Mutating a minibinder against bacterial arsenate reductase

The target is bacterial arsenate reductase: MKMVIFYEKPGCATNTRQKALLRSAGCMILERNLLDHGMNRDELYSYLHDLSVSQWFNPNAPAITQGLIDPHAFSTSQALDALMREPILIRRPLMLIAGQKMCGFDQLKIEALLGQRLDARIDESCSSTSDHCA

The starting binder is: GENVELTEEEEKEEEKFVKEILESEDYPKFVKNGMTEKTLRKIFRKWVKEGKKVSIATFVVEEYEKLQ

This is the structural model for those sequences.
């Protein structure tokens, strides 16, 4: 049984499309609200540690697009503190999939973990959604 | 009785565990795969008796490993 814990921004069109891809591959999704995730610092780090610190950040977050925060200027500890204070800064999705924790929707890695290709074409469900993913 | 061996905190954790799965959009698929509410409670209580750390993440990993 292919269960996935999927930390999302509720209502995000991109996260909705990503979940549709996983469901088409036979996954069953347990959604969690990333903006109110309830993880402690160590749990959050466990999703992030395989990436460089700057890659932990949502490039579309307002503070980043406005230049108020530079993701390349953080130490590990400073980055975790910032992400814990403002979950909107966390790159989405965070997933537990096939026993692996990851940050971001890395389709090649996901396909390798699931042993199958994801259907990049989600017919009717993908065509009409506006994307408000900050 | 033996039927109520969970602490108050464990009972709260059981309800949280069950609720998260029952409220999933994919709950019909969980049921089709044999993960009814009754089965989920059996699994939770078994893990408590075995001294395992019980969480949704542990459940997801353990059920995935059974497919290997």

Every structure and outcome here is a computed prediction, and none is a laboratory measurement.

Does the binder mutation Glu63→Tyr sacrifice binding strength? Yes, predicted strength falls. In the starting design, Glu63 on helix 4 rests against the target's Met3. With tyrosine there, the binder has no reliable placement, perhaps because the rigid ring fits poorly where a flexible side chain lay. The starting design remains the incumbent, the best so far and the basis for the next step.

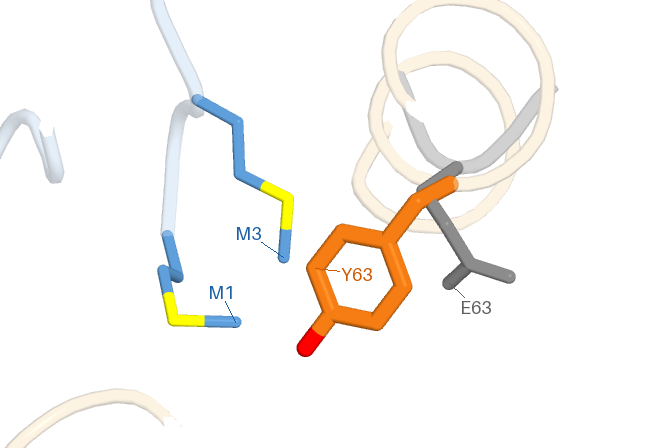
Glu63→Tyr beside target Met1 and Met3, with the old side chain gray, the new one orange and target residues blue. In every panel, a dashed line is a polar contact in that particular model; the text counts only contacts that most of the models share.

Could Val60→Glu boost the binder's affinity for the target? No, it is predicted to reduce binding sharply. Val60, on helix 4, nestles against the target's Met3, Ile5 and Leu96, and the variant finds no convincing fit. Burying a charge in this hydrophobic patch probably costs too much, since glutamate must shed its water without gaining a polar partner.

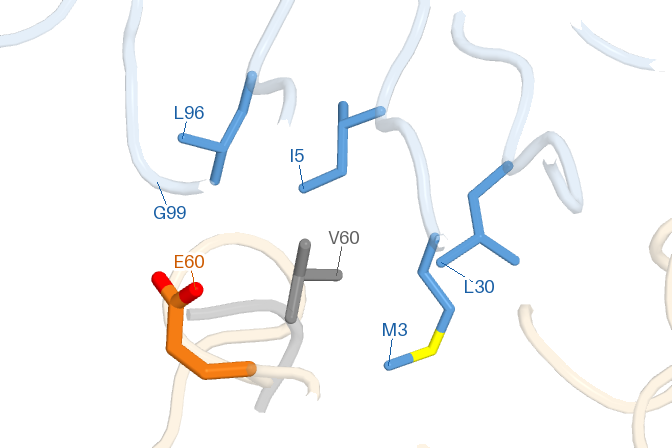
Val60→Glu overlaid on the incumbent's pose, with target Met3, Ile5, Leu30, Leu96 and Gly99.

Is binding lower or higher after Asn3→Asp, Lys29→Asn and Lys32→Glu? Much higher, by prediction, and this variant becomes the incumbent. On helix 2, Asn29 lies against target Met28 just as the lysine did. Binder positions 3, in a loop, and 32, on helix 2, make no lasting contact before or after, while binder Ile56 loses touch with target Arg32. These contacts do not explain the gain. All three mutations make the binder more negative, which may suit a site bearing Arg23 and Arg32, but none can be credited alone.

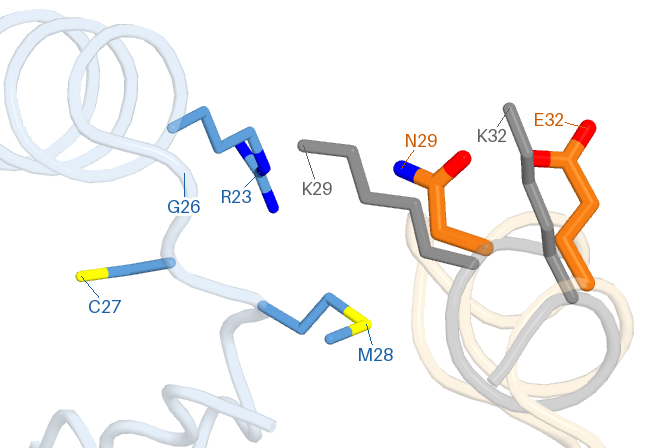
Lys29→Asn and Lys32→Glu, with target Arg23, Gly26, Cys27 and Met28.

Do Asp26→Pro, Ile56→Leu and Leu67→Arg sacrifice binding strength? Yes, modelled binding weakens. Asp26, on helix 2, forms a salt bridge with target Arg23 and a hydrogen bond to the backbone of target Ile29. Proline makes neither and instead leans on the target's Met3, Met28, Ile29 and Leu30 as the binder shifts. On helix 4, position 56 trades target Ile5 for Arg32, and position 67 lets go of target Met1 and Lys2. The lost polar bonds may matter, though the blame cannot be divided.

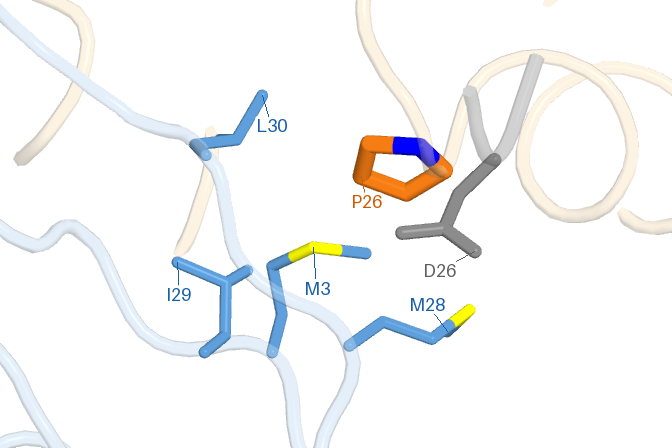
Asp26→Pro with the old binder overlaid on the new pose, beside target Met3, Met28, Ile29 and Leu30.

Could Glu25→Leu strengthen binding? No, a large drop is predicted. Glu25, in a binder loop, pairs with target Arg23 but also sits near the like charge of target Glu31. Leucine gives up the salt bridge and only grazes Glu31. The attraction to Arg23 appears to be worth more than relief from that repulsion.

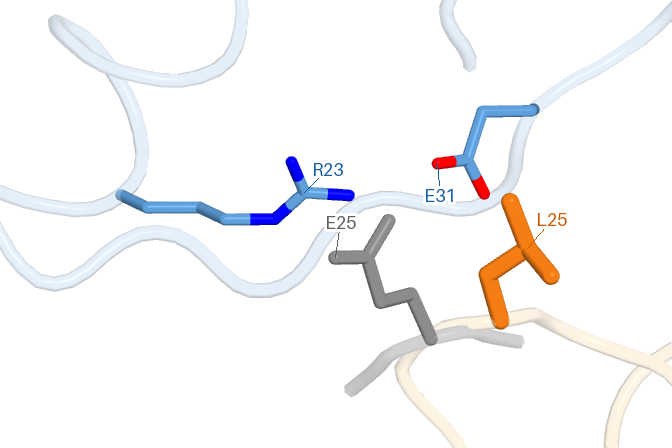
Glu25→Leu, with target Arg23 and Glu31.

Is binding lower or higher after Glu63→Gln? Far lower, in the prediction. The incumbent's Glu63 lies against target Met1 and Met3, whereas the glutamine variant cannot be placed with confidence. Glutamine is nearly the same size but neutral, so the negative charge seems to matter, although contacts with methionines do not explain why.

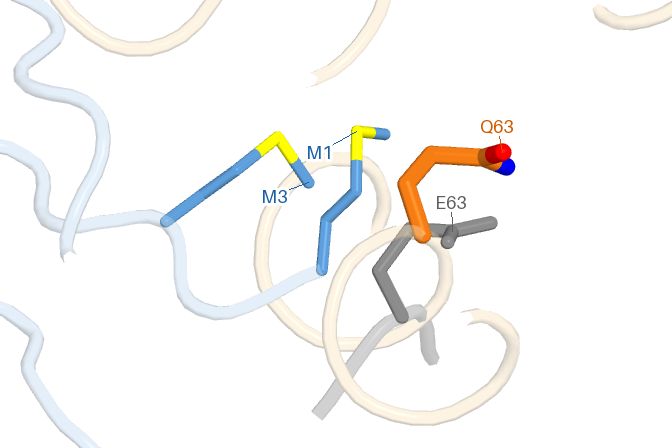
Glu63→Gln overlaid on the incumbent's pose, with target Met1 and Met3.

Do Glu25→Gly, Asn29→Glu and Asn33→Leu cost binding strength? Yes, the computed cost is heavy, and no dependable pose emerges. Glycine removes the side chain that pairs with target Arg23, while the helix 2 mutations replace Asn29 against target Met28 and Asn33 against target Met1. Losing the salt bridge would fit the result for Glu25→Leu, but the other mutations may contribute.

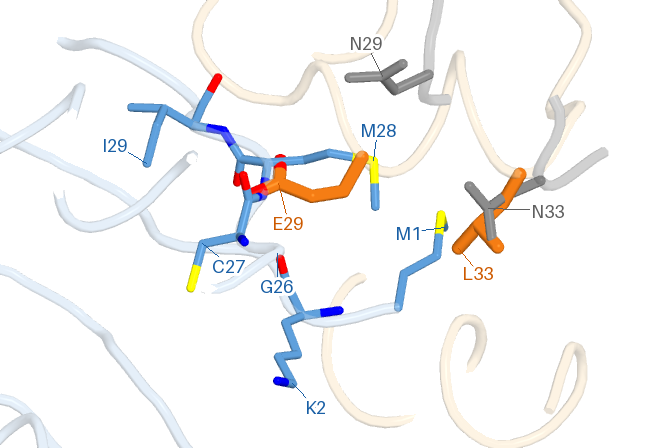
Asn29→Glu and Asn33→Leu overlaid on the incumbent's pose, with target Met1, Lys2 and Gly26 through Ile29.

Could Ile21→Leu improve affinity? No, predicted affinity falls steeply. Ile21, on helix 1, only brushes target Leu30; leucine presses against it, and the binder moves. Binder residues 53 to 55 gain contacts with the target's Asn40, Glu43 and Tyr7, but Ser24 loses its hydrogen bond to the target's Ile29 backbone, and Asp26 and Phe30 lose packing against target Arg23 and Met1, respectively. A closer local fit apparently comes at the expense of the wider interface.

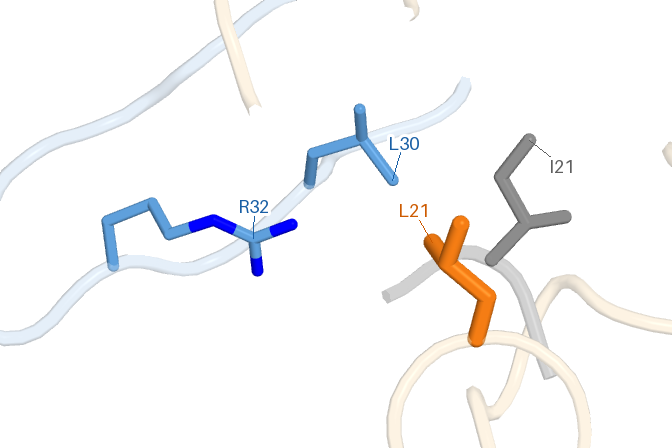
Ile21→Leu, with target Leu30 and Arg32.

Is binding lower or higher after Glu20→Ser, Glu63→Met and Tyr64→Val? It is expected to be much lower. In the incumbent, Glu20 on helix 1 forms a salt bridge with target Arg32, Glu63 meets target Met1 and Met3, and Tyr64 on helix 4 touches target Ala98. The variant drops two negative charges and an aromatic ring, and any of these losses could account for its uncertain placement.

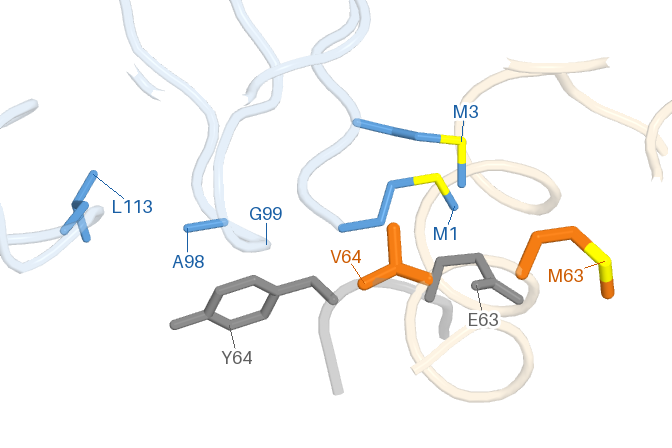
Tyr64→Val and Glu63→Met, with target Met1, Met3, Ala98, Gly99 and Leu113.

Do Asp26→Glu, Glu63→Pro and Tyr64→Glu sacrifice binding strength? Yes, a great deal in the model, which finds no trustworthy arrangement. The longer side chain at binder position 26 may misalign the bonds to target Arg23 and Ile29. Proline may distort helix 4 beside target Met1 and Met3, and Glu64 puts a charge where a ring met target Ala98. This step cannot separate those possibilities.

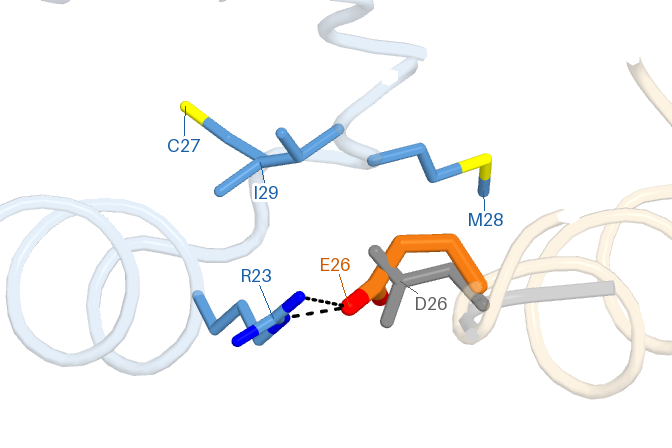
Asp26→Glu, with target Arg23, Cys27, Met28 and Ile29.

Could Ile56→Leu on its own boost binding? No, predicted binding is much weaker. Leucine keeps the contact with target Ile5 and adds target Leu30, which binder Ile21 now also reaches. Meanwhile, binder Phe30 and Glu63 both lose target Met1. As at position 21, moving a side chain's branch point seems to disturb packing some distance away.

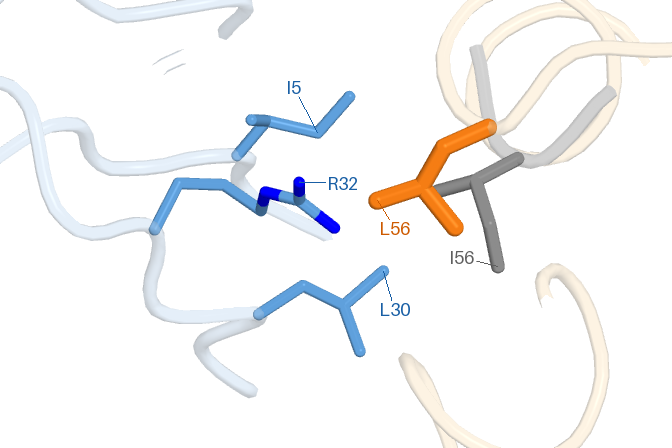
Ile56→Leu, with target Ile5, Leu30 and Arg32.

Is binding lower or higher after Asn29→Glu, Gly34→Ser and Tyr64→Phe? Far lower, as computed, with no settled pose. Binder position 29 gains a charge beside target Met28, and position 64 loses its hydroxyl near target Ala98. Gly34 has no stable contact with the target, but glycine can allow loop shapes that serine resists. Glu29 has now appeared in two losing variants, though never alone, so its role is unproven.

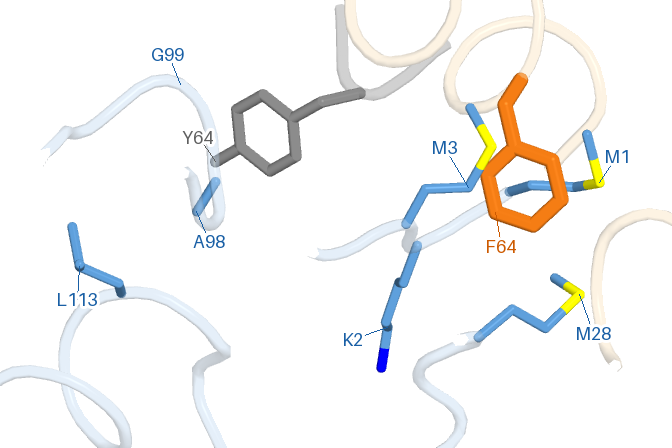
Tyr64→Phe overlaid on the incumbent's pose, with target residues including Met1, Met3, Met28 and Ala98.

Do Glu25→Gly, Phe30→Leu and Glu63→Phe give up binding strength? Yes, the predicted loss is large, and the binder's position becomes unclear. Phe30, on helix 2, spans the target's Met1, Met3, Met28 and Leu30, a patch that the smaller leucine may cover poorly. Yet the salt bridge from Glu25 to target Arg23 and the charge of Glu63 also disappear, so the ring's own contribution is unknown.

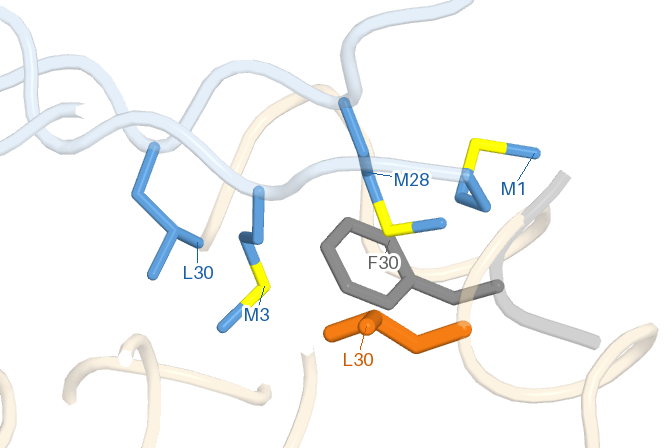
Phe30→Leu, with target Met1, Met3, Met28 and Leu30.

Could Asp26→Asn raise affinity? Yes, predicted binding improves, and this variant becomes the incumbent. Asparagine replaces the salt bridge to target Arg23 with a hydrogen bond, keeps the bond to the target's Ile29 backbone, and packs against Ile29 instead of Arg23 and Met28. As the binder shifts, its Lys16 pairs with target Asp36, Asn33 reaches target Met28, and Ser55 bonds to target Tyr7. Binder Glu25 moves clear of target Glu31, though Ser24 loses its bond to target Ile29 and Phe30 leaves target Met1. A short, neutral amide may preserve the polar anchor while allowing a better overall seating.

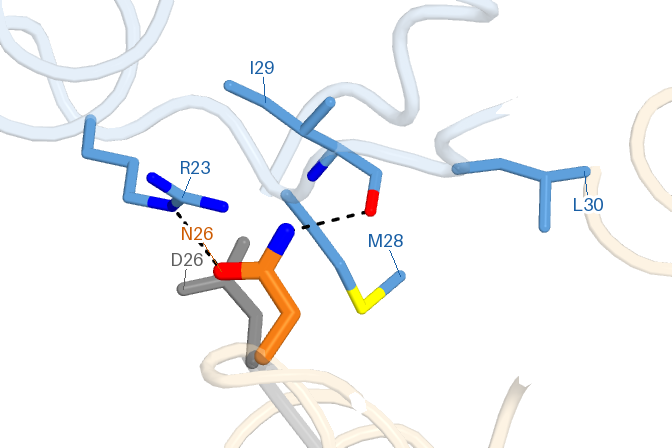
Asp26→Asn, with target Arg23, Met28, Ile29 and Leu30.

Is binding lower or higher after Ser55→Tyr? Much lower, by prediction. Ser55, in the loop before helix 4, hydrogen bonds to target Tyr7 and holds target Glu43 through both side chain and backbone. The tyrosine variant has no reliable fit. It still offers a hydroxyl, but at the end of a bulky ring that probably cannot reproduce these close bonds.

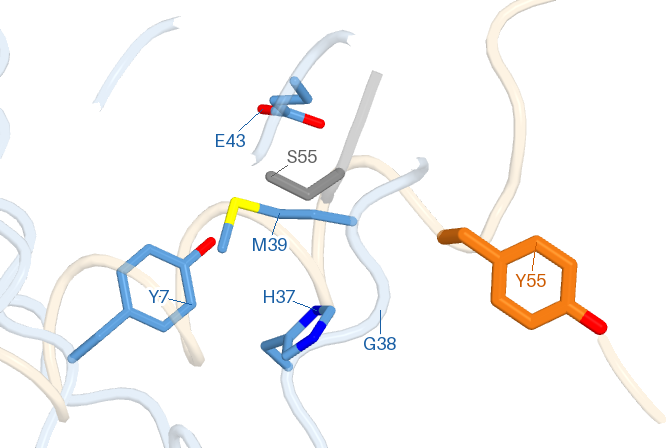
Ser55→Tyr overlaid on the incumbent's pose, with target Tyr7, His37, Gly38, Met39 and Glu43.

Does Val54→Glu sacrifice binding strength? No, predicted strength improves, and the mutation is kept. Both side chains at this loop position only skim target Glu43, so the local contact does not explain the gain. Elsewhere, binder Phe17 settles against target Arg32 and Ile21 against target Leu30. That packing may outweigh the loss of Ser55's bond to target Tyr7 and the return of Glu25 toward target Glu31.

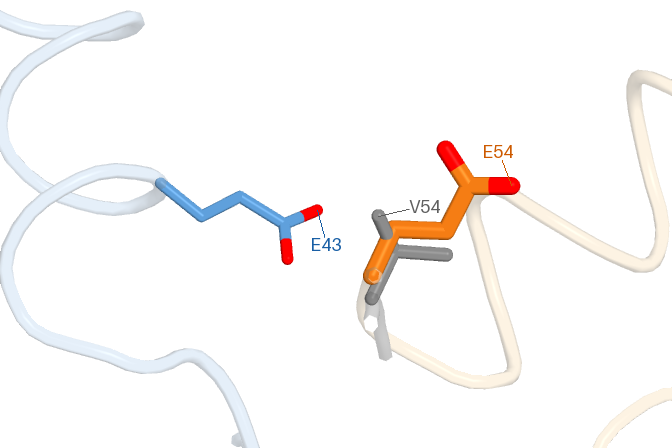
Val54→Glu, with target Glu43.

The best design overall carries Asn3→Asp, Asp26→Asn, Lys29→Asn, Lys32→Glu and Val54→Glu. Its interface is modelled with confidence, and it is predicted to bind far better than the start. Its sequence is: GEDVELTEEEEKEEEKFVKEILESENYPNFVENGMTEKTLRKIFRKWVKEGKKESIATFVVEEYEKLQ

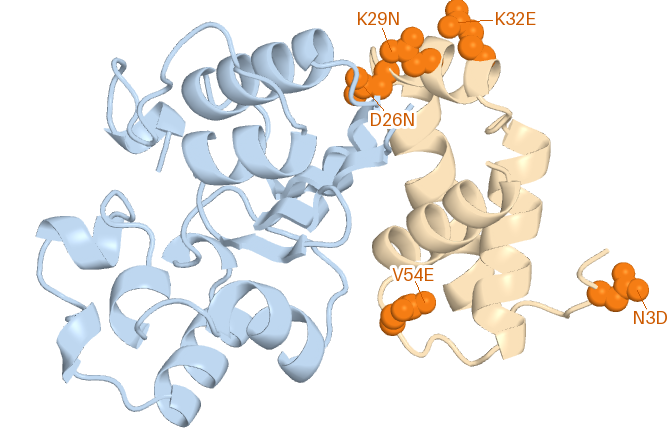
The final complex, with the target pale blue, the binder pale orange and side chains that differ from the start as orange spheres.

For this target, the predictions favor a hydrophobic center surrounded by polar partners. The binder's aromatic Phe30 and Tyr64, with nonpolar Ile21, Met35, Ala57, Val60 and Val61, cover the target's Met3, Ile5, Met28 and Leu30. Around them, acidic Glu20 and Glu25 pair with target Arg32 and Arg23, and basic Lys16 with target Asp36. Small polar side chains supply hydrogen bonds: Asn26 to the target's Arg23, Glu31 and Ile29 backbone, and Ser55 and Thr58 to its Glu43.

The predictions also favor keeping binder Glu63, and they seem to welcome negative charge at positions with little target contact. They disfavor glutamate at binder position 60, loss of the acid at 25, a bulky ring at 55, and even the modest change from isoleucine to leucine at 21 or 56.